A methionine on a loop marks one end of this binding site on mammalian NPC intracellular cholesterol transporter 2. From there, a greasy patch of valines, isoleucines and prolines stretches to a tyrosine with two charged neighbours. A 94-residue minibinder lays two helices across this surface. All the structures and binding outcomes described here come from computation, not experiment.

Target sequence: MHKGQSYSVNVTFTSSTQSQSSKAVVHGIVMGVAIPFPIPEPDGCKSGISCPIEKDKTYSYLNKLPVKSEYPSIKLVVEWELKDDNDQRLFCWQIPVQIES

Starting binder: QFFLKLSGLSRKELKRVLIKLRKMFLRRFEKYINLLEEYEERIKKKGKKPSKEDERIIKNLKKEIKRAWEMFLMVREIVEALEEEEEEEEEENN

Folding the sequences together gives this model.
């Protein structure tokens, strides 16, 4: 991933629960340390998902990951979680990446 | 504008100081990552399980990594807010 760019994130998932809301939480994992990665829109219901979420229905989560120009050039695992009303994972997406110039 | 009153510095002076501080926390973050990598490599080369002292050192290094990152994010947010104020003033003057 290159600094100063935003990367599209598209995750298709089937919900195991009913939920009125959805909240995205993004971390970078570096040497086993989870560091927060702020995203501009943490509301999953504003990210391609029509809430309320129904059990056994399939949804497409669409968002962008901004890679700020001031971020370090490091290897990390991006962990993108979407959580329901009860703070339970609707999905957990992980991908190893390298932040570079 | 609240930061300008508290610091006694001009917005541009405050921004310069904060950009340097942002860089310092980022370098500290990178330093602690490198230290943790080196330390875990030494433990691996010994071929033994980490001692209790090793576990304490690793835990502290991980804490410092997270703290440095959190400080970097905090300072970055302030710098972004100052940059937004600059843009608003430029629009008003044009």
């Amino acid at each position: 991933m290159h600094k100063g760019q935003s990367y599209s994130v598209n995750v298709t998932f089937t919900s195991s629960t009913q939920s009125q809301s959805s909240k995205a939480v993004v971390h970078g994992i570096v040497m086993g340390v989870a560091i927060p990665f702020p995203i501009p829109e943490p509301d999953g219901c504003k990210s391609g998902i029509s809430c309320p979420i129904e059990k056994d229905k399939t949804y497409s989560y669409l968002n962008k990951l901004p890679v700020k120009s001031e971020y370090p050039s490091i290897k990390l695992v991006v962990e993108w979680e979407l959580k329901d009303d009860n703070d339970q994972r609707l999905f957990c997406w992980q991908i190893p990446v390298q932040i570079e110039s | 504008q609240f930061f300008l009153k508290l610091s006694g510095l001009s917005r541009k002076e405050l921004k310069r100081v904060l950009i340097k501080l942002r860089k310092m926390f980022l370098r500290r973050f990178e330093k602690y990552i490198n230290l943790l990598e080196e330390y875990e490599e030494r433990i691996k080369k010994k071929g033994k399980k980490p001692s209790k002292e090793d576990e304490r050192i690793i835990k502290n290094l991980k804490k410092e990594i997270k703290r440095a990152w959190e400080m970097f994010l905090m300072v970055r947010e302030i710098v972004e807010a100052l940059e937004e104020e600059e843009e608003e003033e430029e629009e008003e003057n044009n």

On the binder's first helix, Phe29 rests against target Ile35, Pro72 and Ile74, while Ile33, Leu36 and Glu37 cover target Val30 and Met31. On the second, Trp69 lies against target Ile35, Pro36 and Tyr71, and Arg76 forms a salt bridge with target Glu70. Each trial edits the best design so far, beginning with this one. Residues belong to the binder unless marked as the target's.

## Trial 1: Along the first helix

Q: What does Phe29Tyr + Ile33Leu + Glu37Phe do?

A: Predicted affinity decreases sharply, and the edits are dropped. No reliable bound arrangement emerges, so the new contacts are unknown. Tyrosine may push a polar hydroxyl into the greasy spot Phe29 occupied.

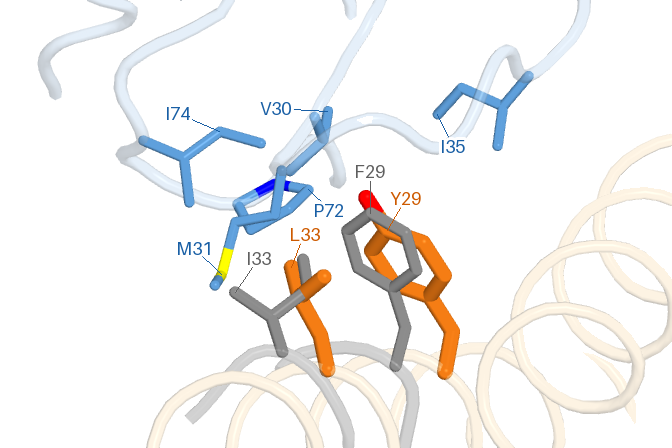
Phe29Tyr and Ile33Leu, with old side chains in gray, new ones in orange, and target Val30, Met31, Ile35, Pro72 and Ile74 in blue. The close-ups each come from a single predicted structure, whose polar contacts are dashed; the text counts only contacts that most of the models share.

## Trial 2: Two positive charges

Q: How does Glu37Arg + Ile65Lys + Leu73Ala fare?

A: It is predicted to bind far worse, and cannot be placed with confidence. Ile65 and Leu73 covered target Val33 and Pro38, nonpolar partners that probably suit neither a charged lysine nor a tiny alanine.

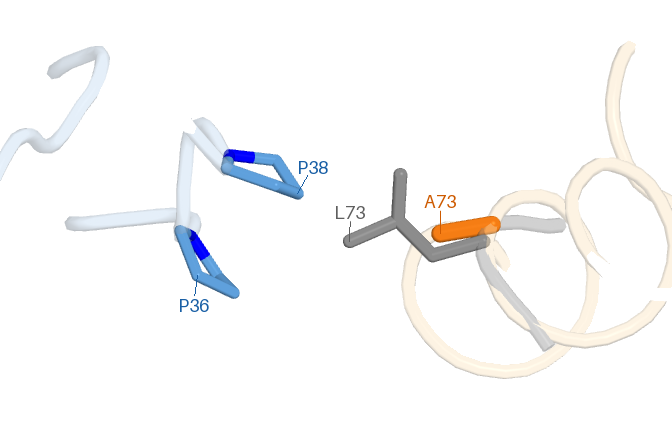
Leu73Ala near target Pro36 and Pro38, with the variant laid onto the earlier pose.

## Trial 3: A ring and a glycine

Q: What comes of Arg22Asn + Ile33Phe + Leu36Gly?

A: It underperforms in silico. Phe33 reaches beyond target Val30 to target Met31 and Ile74, but Gly36 only grazes that methionine. Contacts shift elsewhere too, with Leu26 leaving target Pro72. Glycine may also loosen the first helix.

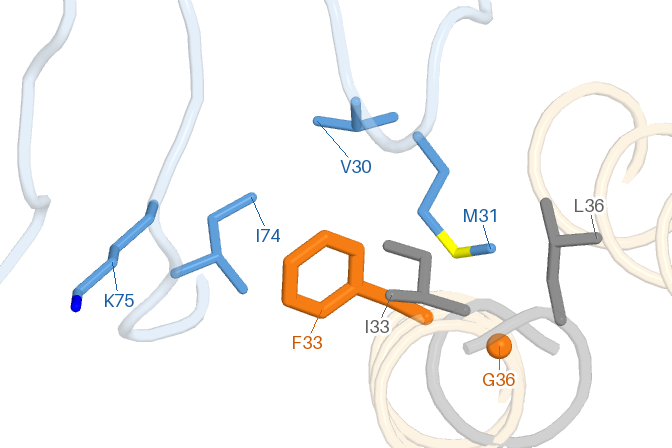
Ile33Phe and Leu36Gly beside target Val30, Met31 and Ile74.

## Trial 4: Like charges and an alanine

Q: And Glu37Asp + Lys66Arg + Leu73Ala?

A: Predicted binding is reduced. Asp37 still meets target Met31, and position 66 remains peripheral. The clearest change is that Ala73 no longer reaches target Pro38, which suggests that the second helix needs a longer side chain here.

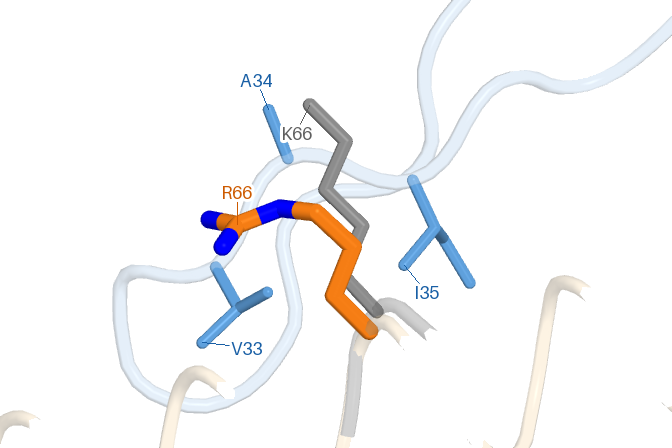
Lys66Arg alongside target Val33, Ala34 and Ile35.

## Trial 5: Three nonpolar replacements

Q: What happens with Phe29Leu + Glu37Phe + Glu80Met?

A: The set is computed to be strongly unfavorable. Leu29 keeps target Pro72 but loses target Ile35 and Ile74, apparently too small to span them. Met80 removes a negative charge near target Glu70, but any benefit is outweighed.

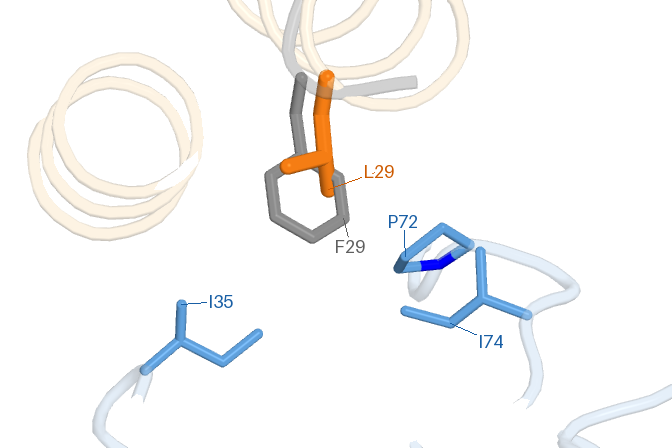
Phe29Leu with target Ile35, Pro72 and Ile74.

## Trial 6: Flexible side chains

Q: Where does Phe29Met + Leu36Arg + Glu37Asp lead?

A: Predicted affinity decreases steeply, leaving no trustworthy complex to inspect. Plausible causes include losing the ring at 29 and putting a charge where Leu36 touched target Met31.

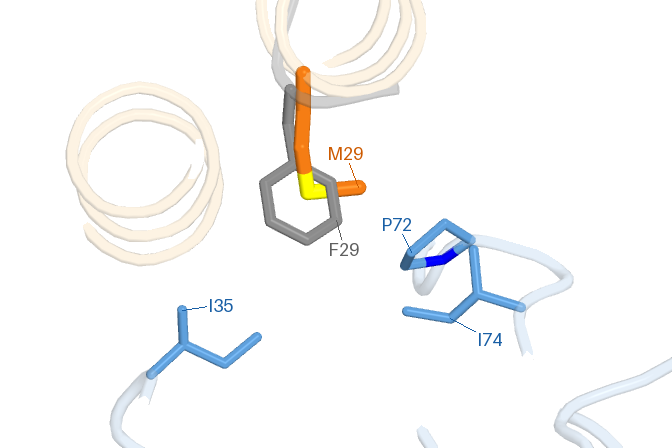
Phe29Met laid onto the earlier pose, near target Ile35, Pro72 and Ile74.

## Trial 7: Redistributing bulk

Q: What about Phe29Met + Ile33Val + Leu36Trp?

A: It underperforms badly in silico, again without a dependable placement. All three positions stay hydrophobic, so shape seems to matter as well as greasiness.

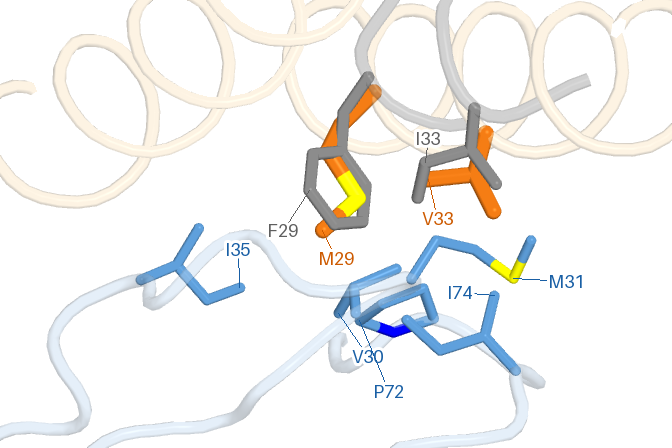
Phe29Met and Ile33Val with target Val30, Met31, Ile35, Pro72 and Ile74.

## Trial 8: Valine, alanine, leucine

Q: How does Ile33Val + Leu36Ala + Glu70Leu compare?

A: Predicted binding is improved, making this the best design so far, and all three edits carry forward. The binder's Glu70 had no consistent partner, whereas Leu70 sits against target Pro36. The smaller Val33 and Ala36 still reach target Val30 and Met31, and Glu40 and Ile65 now meet that methionine too. The new leucine-proline contact may explain the gain, though it is not tested alone.

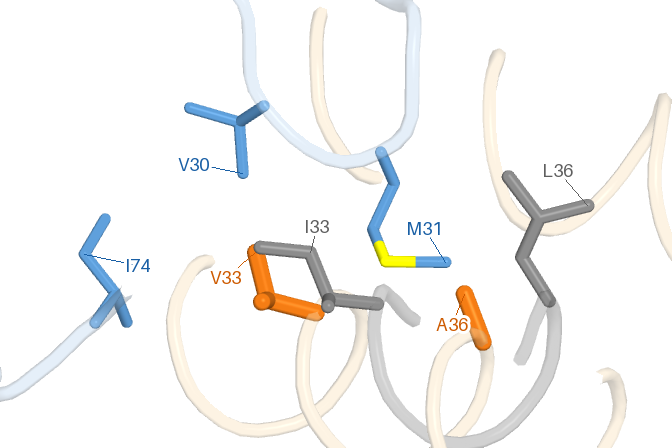
Ile33Val and Leu36Ala next to target Val30, Met31 and Ile74.

## Trial 9: Replacing two arginines

Q: What does Arg22Ser + Glu37Trp + Arg76Gln do?

A: Predicted binding is essentially unchanged, so the edits are not kept. In the best design so far, Arg76 hydrogen-bonds to target Tyr71. Gln76 gives that up, while Glu80 gains a salt bridge to target Lys68, perhaps compensating. Trp37 touches target Met31, as the glutamate did.

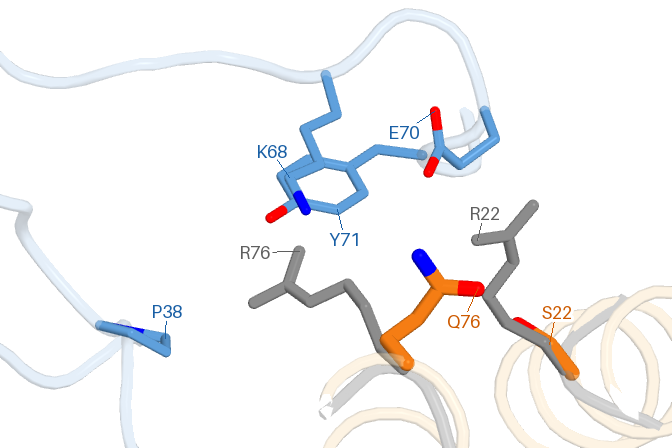
Arg76Gln and Arg22Ser with target Lys68, Glu70 and Tyr71.

## Trial 10: Reversing charges

Q: What follows from Glu30Lys + Leu73Asn + Arg76Glu?

A: The variant is predicted to bind worse. Glu76 loses the hydrogen bond to target Tyr71 and sits by target Glu70, where repulsion is likely. Asn73 trades nonpolar contact with target Pro36 and Pro38 for a hydrogen bond to the former's backbone, possibly a poor exchange. Lys30 stays on target Pro72.

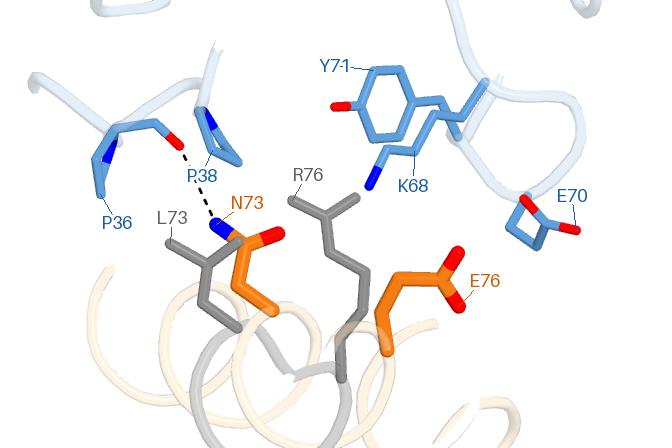
Arg76Glu and Leu73Asn among target Pro36, Pro38, Glu70 and Tyr71.

## Trial 11: An aspartate and two leucines

Q: How does Glu40Asp + Lys66Leu + Arg76Leu fare?

A: It outperforms the best design so far in silico and takes its place, with all three edits kept. Position 66 switches from target Val33 to target Ile35, a natural partner for leucine. Leu76 rests against target Glu70 instead of bonding to target Tyr71, and Asp40 stays on target Met31. Ile65 returns to target Val33 and Trp69 adds target Pro72, so fuller hydrophobic packing is a reasonable explanation.

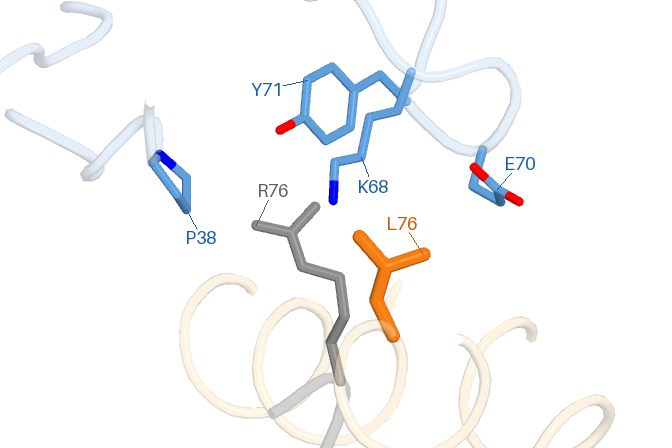
Arg76Leu near target Pro38, Lys68, Glu70 and Tyr71.

## Trial 12: Across both helices

Q: What happens with Glu30Ile + Ile65Arg + Leu76Tyr?

A: Predicted binding is greatly reduced, and no credible complex results. As in trial 2, a positive charge replaces the isoleucine facing target Val33, a suspicious pattern that the accompanying edits leave unproven.

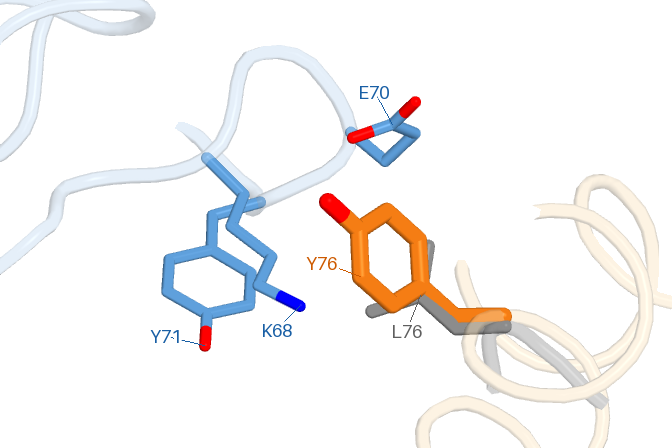
Leu76Tyr laid onto the earlier pose, beside target Lys68, Glu70 and Tyr71.

## Trial 13: Three smaller side chains

Q: And Leu6Val + Lys48Gly + Glu84Ala?

A: Predicted affinity stays about level, and the edits are set aside. Positions 6 and 48 lie in loops and 84 on the second helix, and none holds a lasting contact with the target before or after.

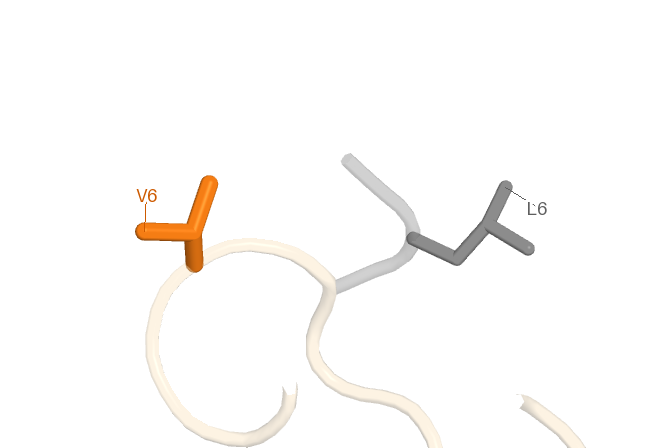
Leu6Val, with the old binder laid onto the new pose and no target residue near enough to draw.

## Trial 14: Branched side chains

Q: What comes of Phe29Leu + Glu37Ile + Phe72Ile?

A: The design is predicted to bind much worse. Leu29 again holds only target Pro72. Ile72 loses target Tyr71 and merely brushes target Glu70, while Ile37 keeps target Met31. Branched chains apparently cannot cover what the flat rings did.

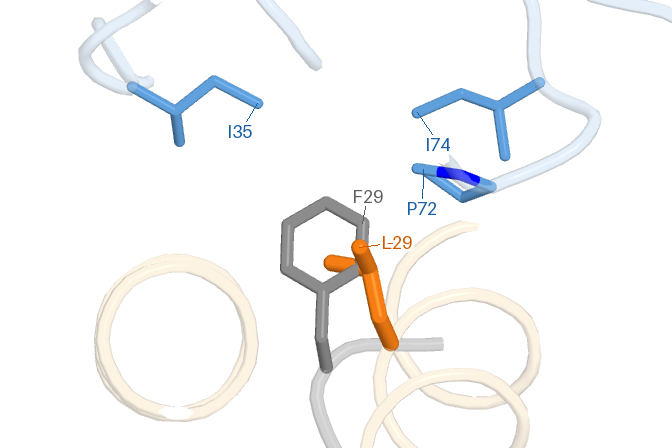
Phe29Leu facing target Ile35, Pro72 and Ile74.

## Trial 15: Swapping neighbours

Q: Where does Glu37Phe + Ile65Leu + Leu66Ile lead?

A: Predicted affinity decreases. Leu65 leaves target Val33 and scarcely reaches target Ile35, while Ile66 abandons that isoleucine for the valine. Phe37 keeps target Met31, but Ala36 loses it. Leucine and isoleucine are isomers, so branch position may matter here.

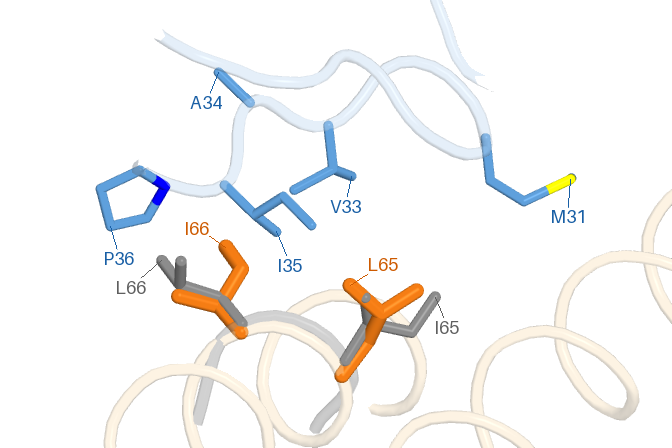
Leu66Ile and Ile65Leu along target Met31, Val33 and Ile35.

## Trial 16: Alanine, valine, serine

Q: What does Phe29Ala + Glu37Val + Phe72Ser do?

A: It is computed to be highly unfavorable. Ala29 and Ser72 hold none of the rings' contacts, and Leu26 and Ile65 lose target Pro72 and Val33, respectively. Removing so much bulk probably leaves gaps along both helices.

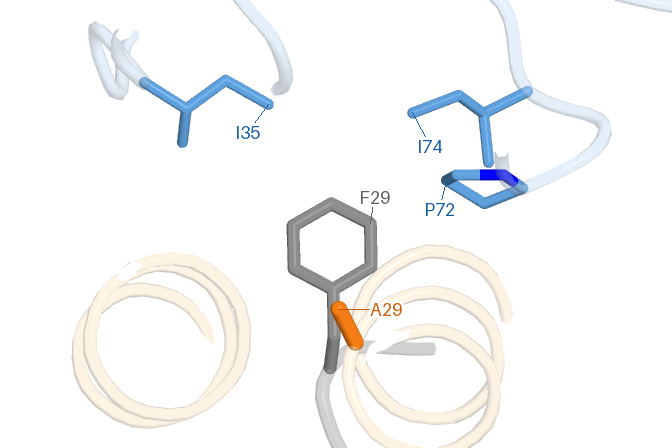
Phe29Ala opposite target Ile35, Pro72 and Ile74.

## Trial 17: One ring in, one out

Q: How does Ala36Phe + Trp69Ile + Glu80Arg compare?

A: It underperforms by a wide margin in silico. Trp69 touched target Ile35, Pro36, Phe37, Tyr71 and Pro72 and hydrogen-bonded to the backbone of target Pro36. Ile69 retains only target Ile35, which is probably the main cost. Phe36 stays on target Met31, and Arg80 pairs with target Glu70 but now faces the like charge of target Lys68.

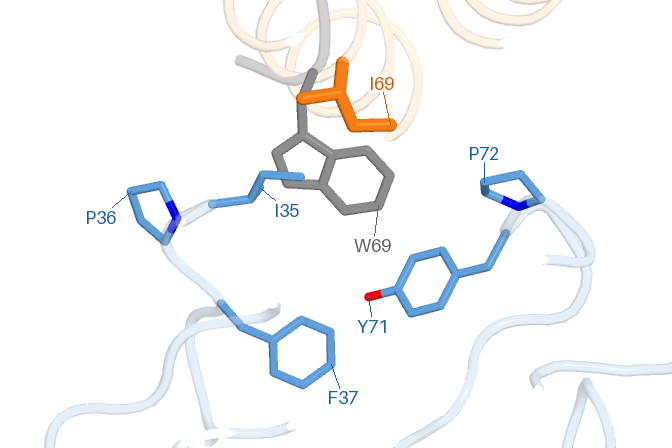
Trp69Ile amid target Ile35, Pro36, Phe37, Tyr71 and Pro72.

## Trial 18: Related side chains

Q: What about Phe29Met + Trp69Phe + Glu80Asp?

A: Predicted binding is sharply reduced. Met29 keeps only target Pro72, while Phe69 shifts toward target Val30 and Ile74, perhaps filling the vacated space. It loses target Pro36, Phe37 and Tyr71, and lacks the ring NH needed for the backbone hydrogen bond. Asp80 preserves the salt bridge to target Lys68.

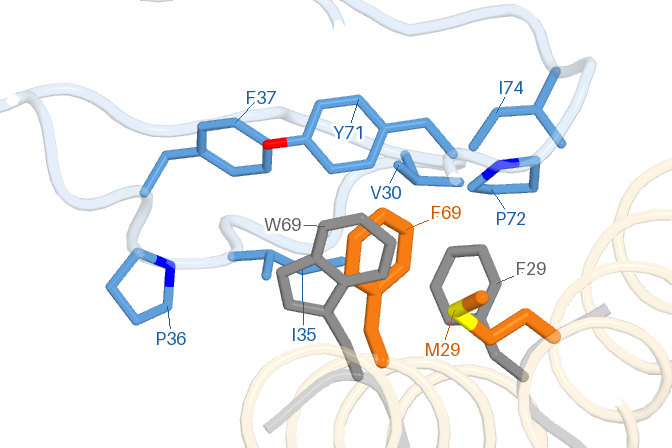
Trp69Phe and Phe29Met with target Val30, Ile35, Pro36, Tyr71, Pro72 and Ile74.

## Trial 19: Replacing three glutamates

Q: What follows from Glu30Gln + Glu37Arg + Glu80Tyr?

A: Predicted binding is about the same, and the edits are not adopted. Gln30 and Arg37 maintain the contacts with target Pro72 and Met31. Tyr80 exchanges the salt bridge with target Lys68 for packing against it and a hydrogen bond to target Glu70, seemingly an even trade.

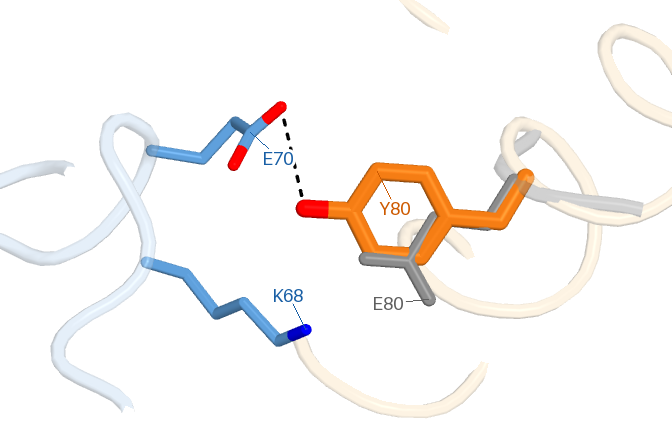
Glu80Tyr beside target Lys68 and Glu70.

## What this target wants

The best design overall comes from trial 11 and carries Ile33Val + Leu36Ala + Glu40Asp + Lys66Leu + Glu70Leu + Arg76Leu. It is predicted to bind far better than the starting binder, with a confidently modelled interface.

Final sequence: QFFLKLSGLSRKELKRVLIKLRKMFLRRFEKYVNLAEEYDERIKKKGKKPSKEDERIIKNLKKEILRAWLMFLMVLEIVEALEEEEEEEEEENN

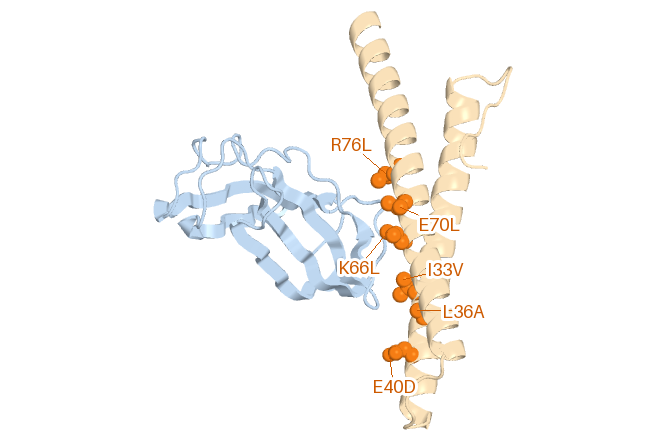
The whole final complex, with the target in pale blue, the binder in pale orange and side chains that differ from the start as orange spheres.

Because edits always come in threes, lessons about single positions are inferences. Most consistently, the predictions favor an aromatic core. Phe29 spans target Ile35, Pro72 and Ile74, Trp69 combines broad packing with a hydrogen bond to the backbone of target Pro36, and Phe72 covers target Glu70 and Tyr71. Every variant that replaces one of these rings is predicted to bind far worse.

Around that core, the predictions favor aliphatic side chains on the second helix: Ile65 against target Val33, Leu66 against target Ile35, Leu70 against target Pro36, and Leu73 across target Pro36 and Pro38. On the first helix, compact Val33 and Ala36 are enough for target Val30 and Met31. The rim looks more forgiving, with positions 30, 37 and 80 accepting other residues and leucine serving at 76 without a salt bridge.

The changes to avoid, by these predictions, are shrinking or altering the core rings, a positive charge at 65, a small or polar residue at 73, glycine or a very large residue at 36, and a negative charge at 76 beside target Glu70.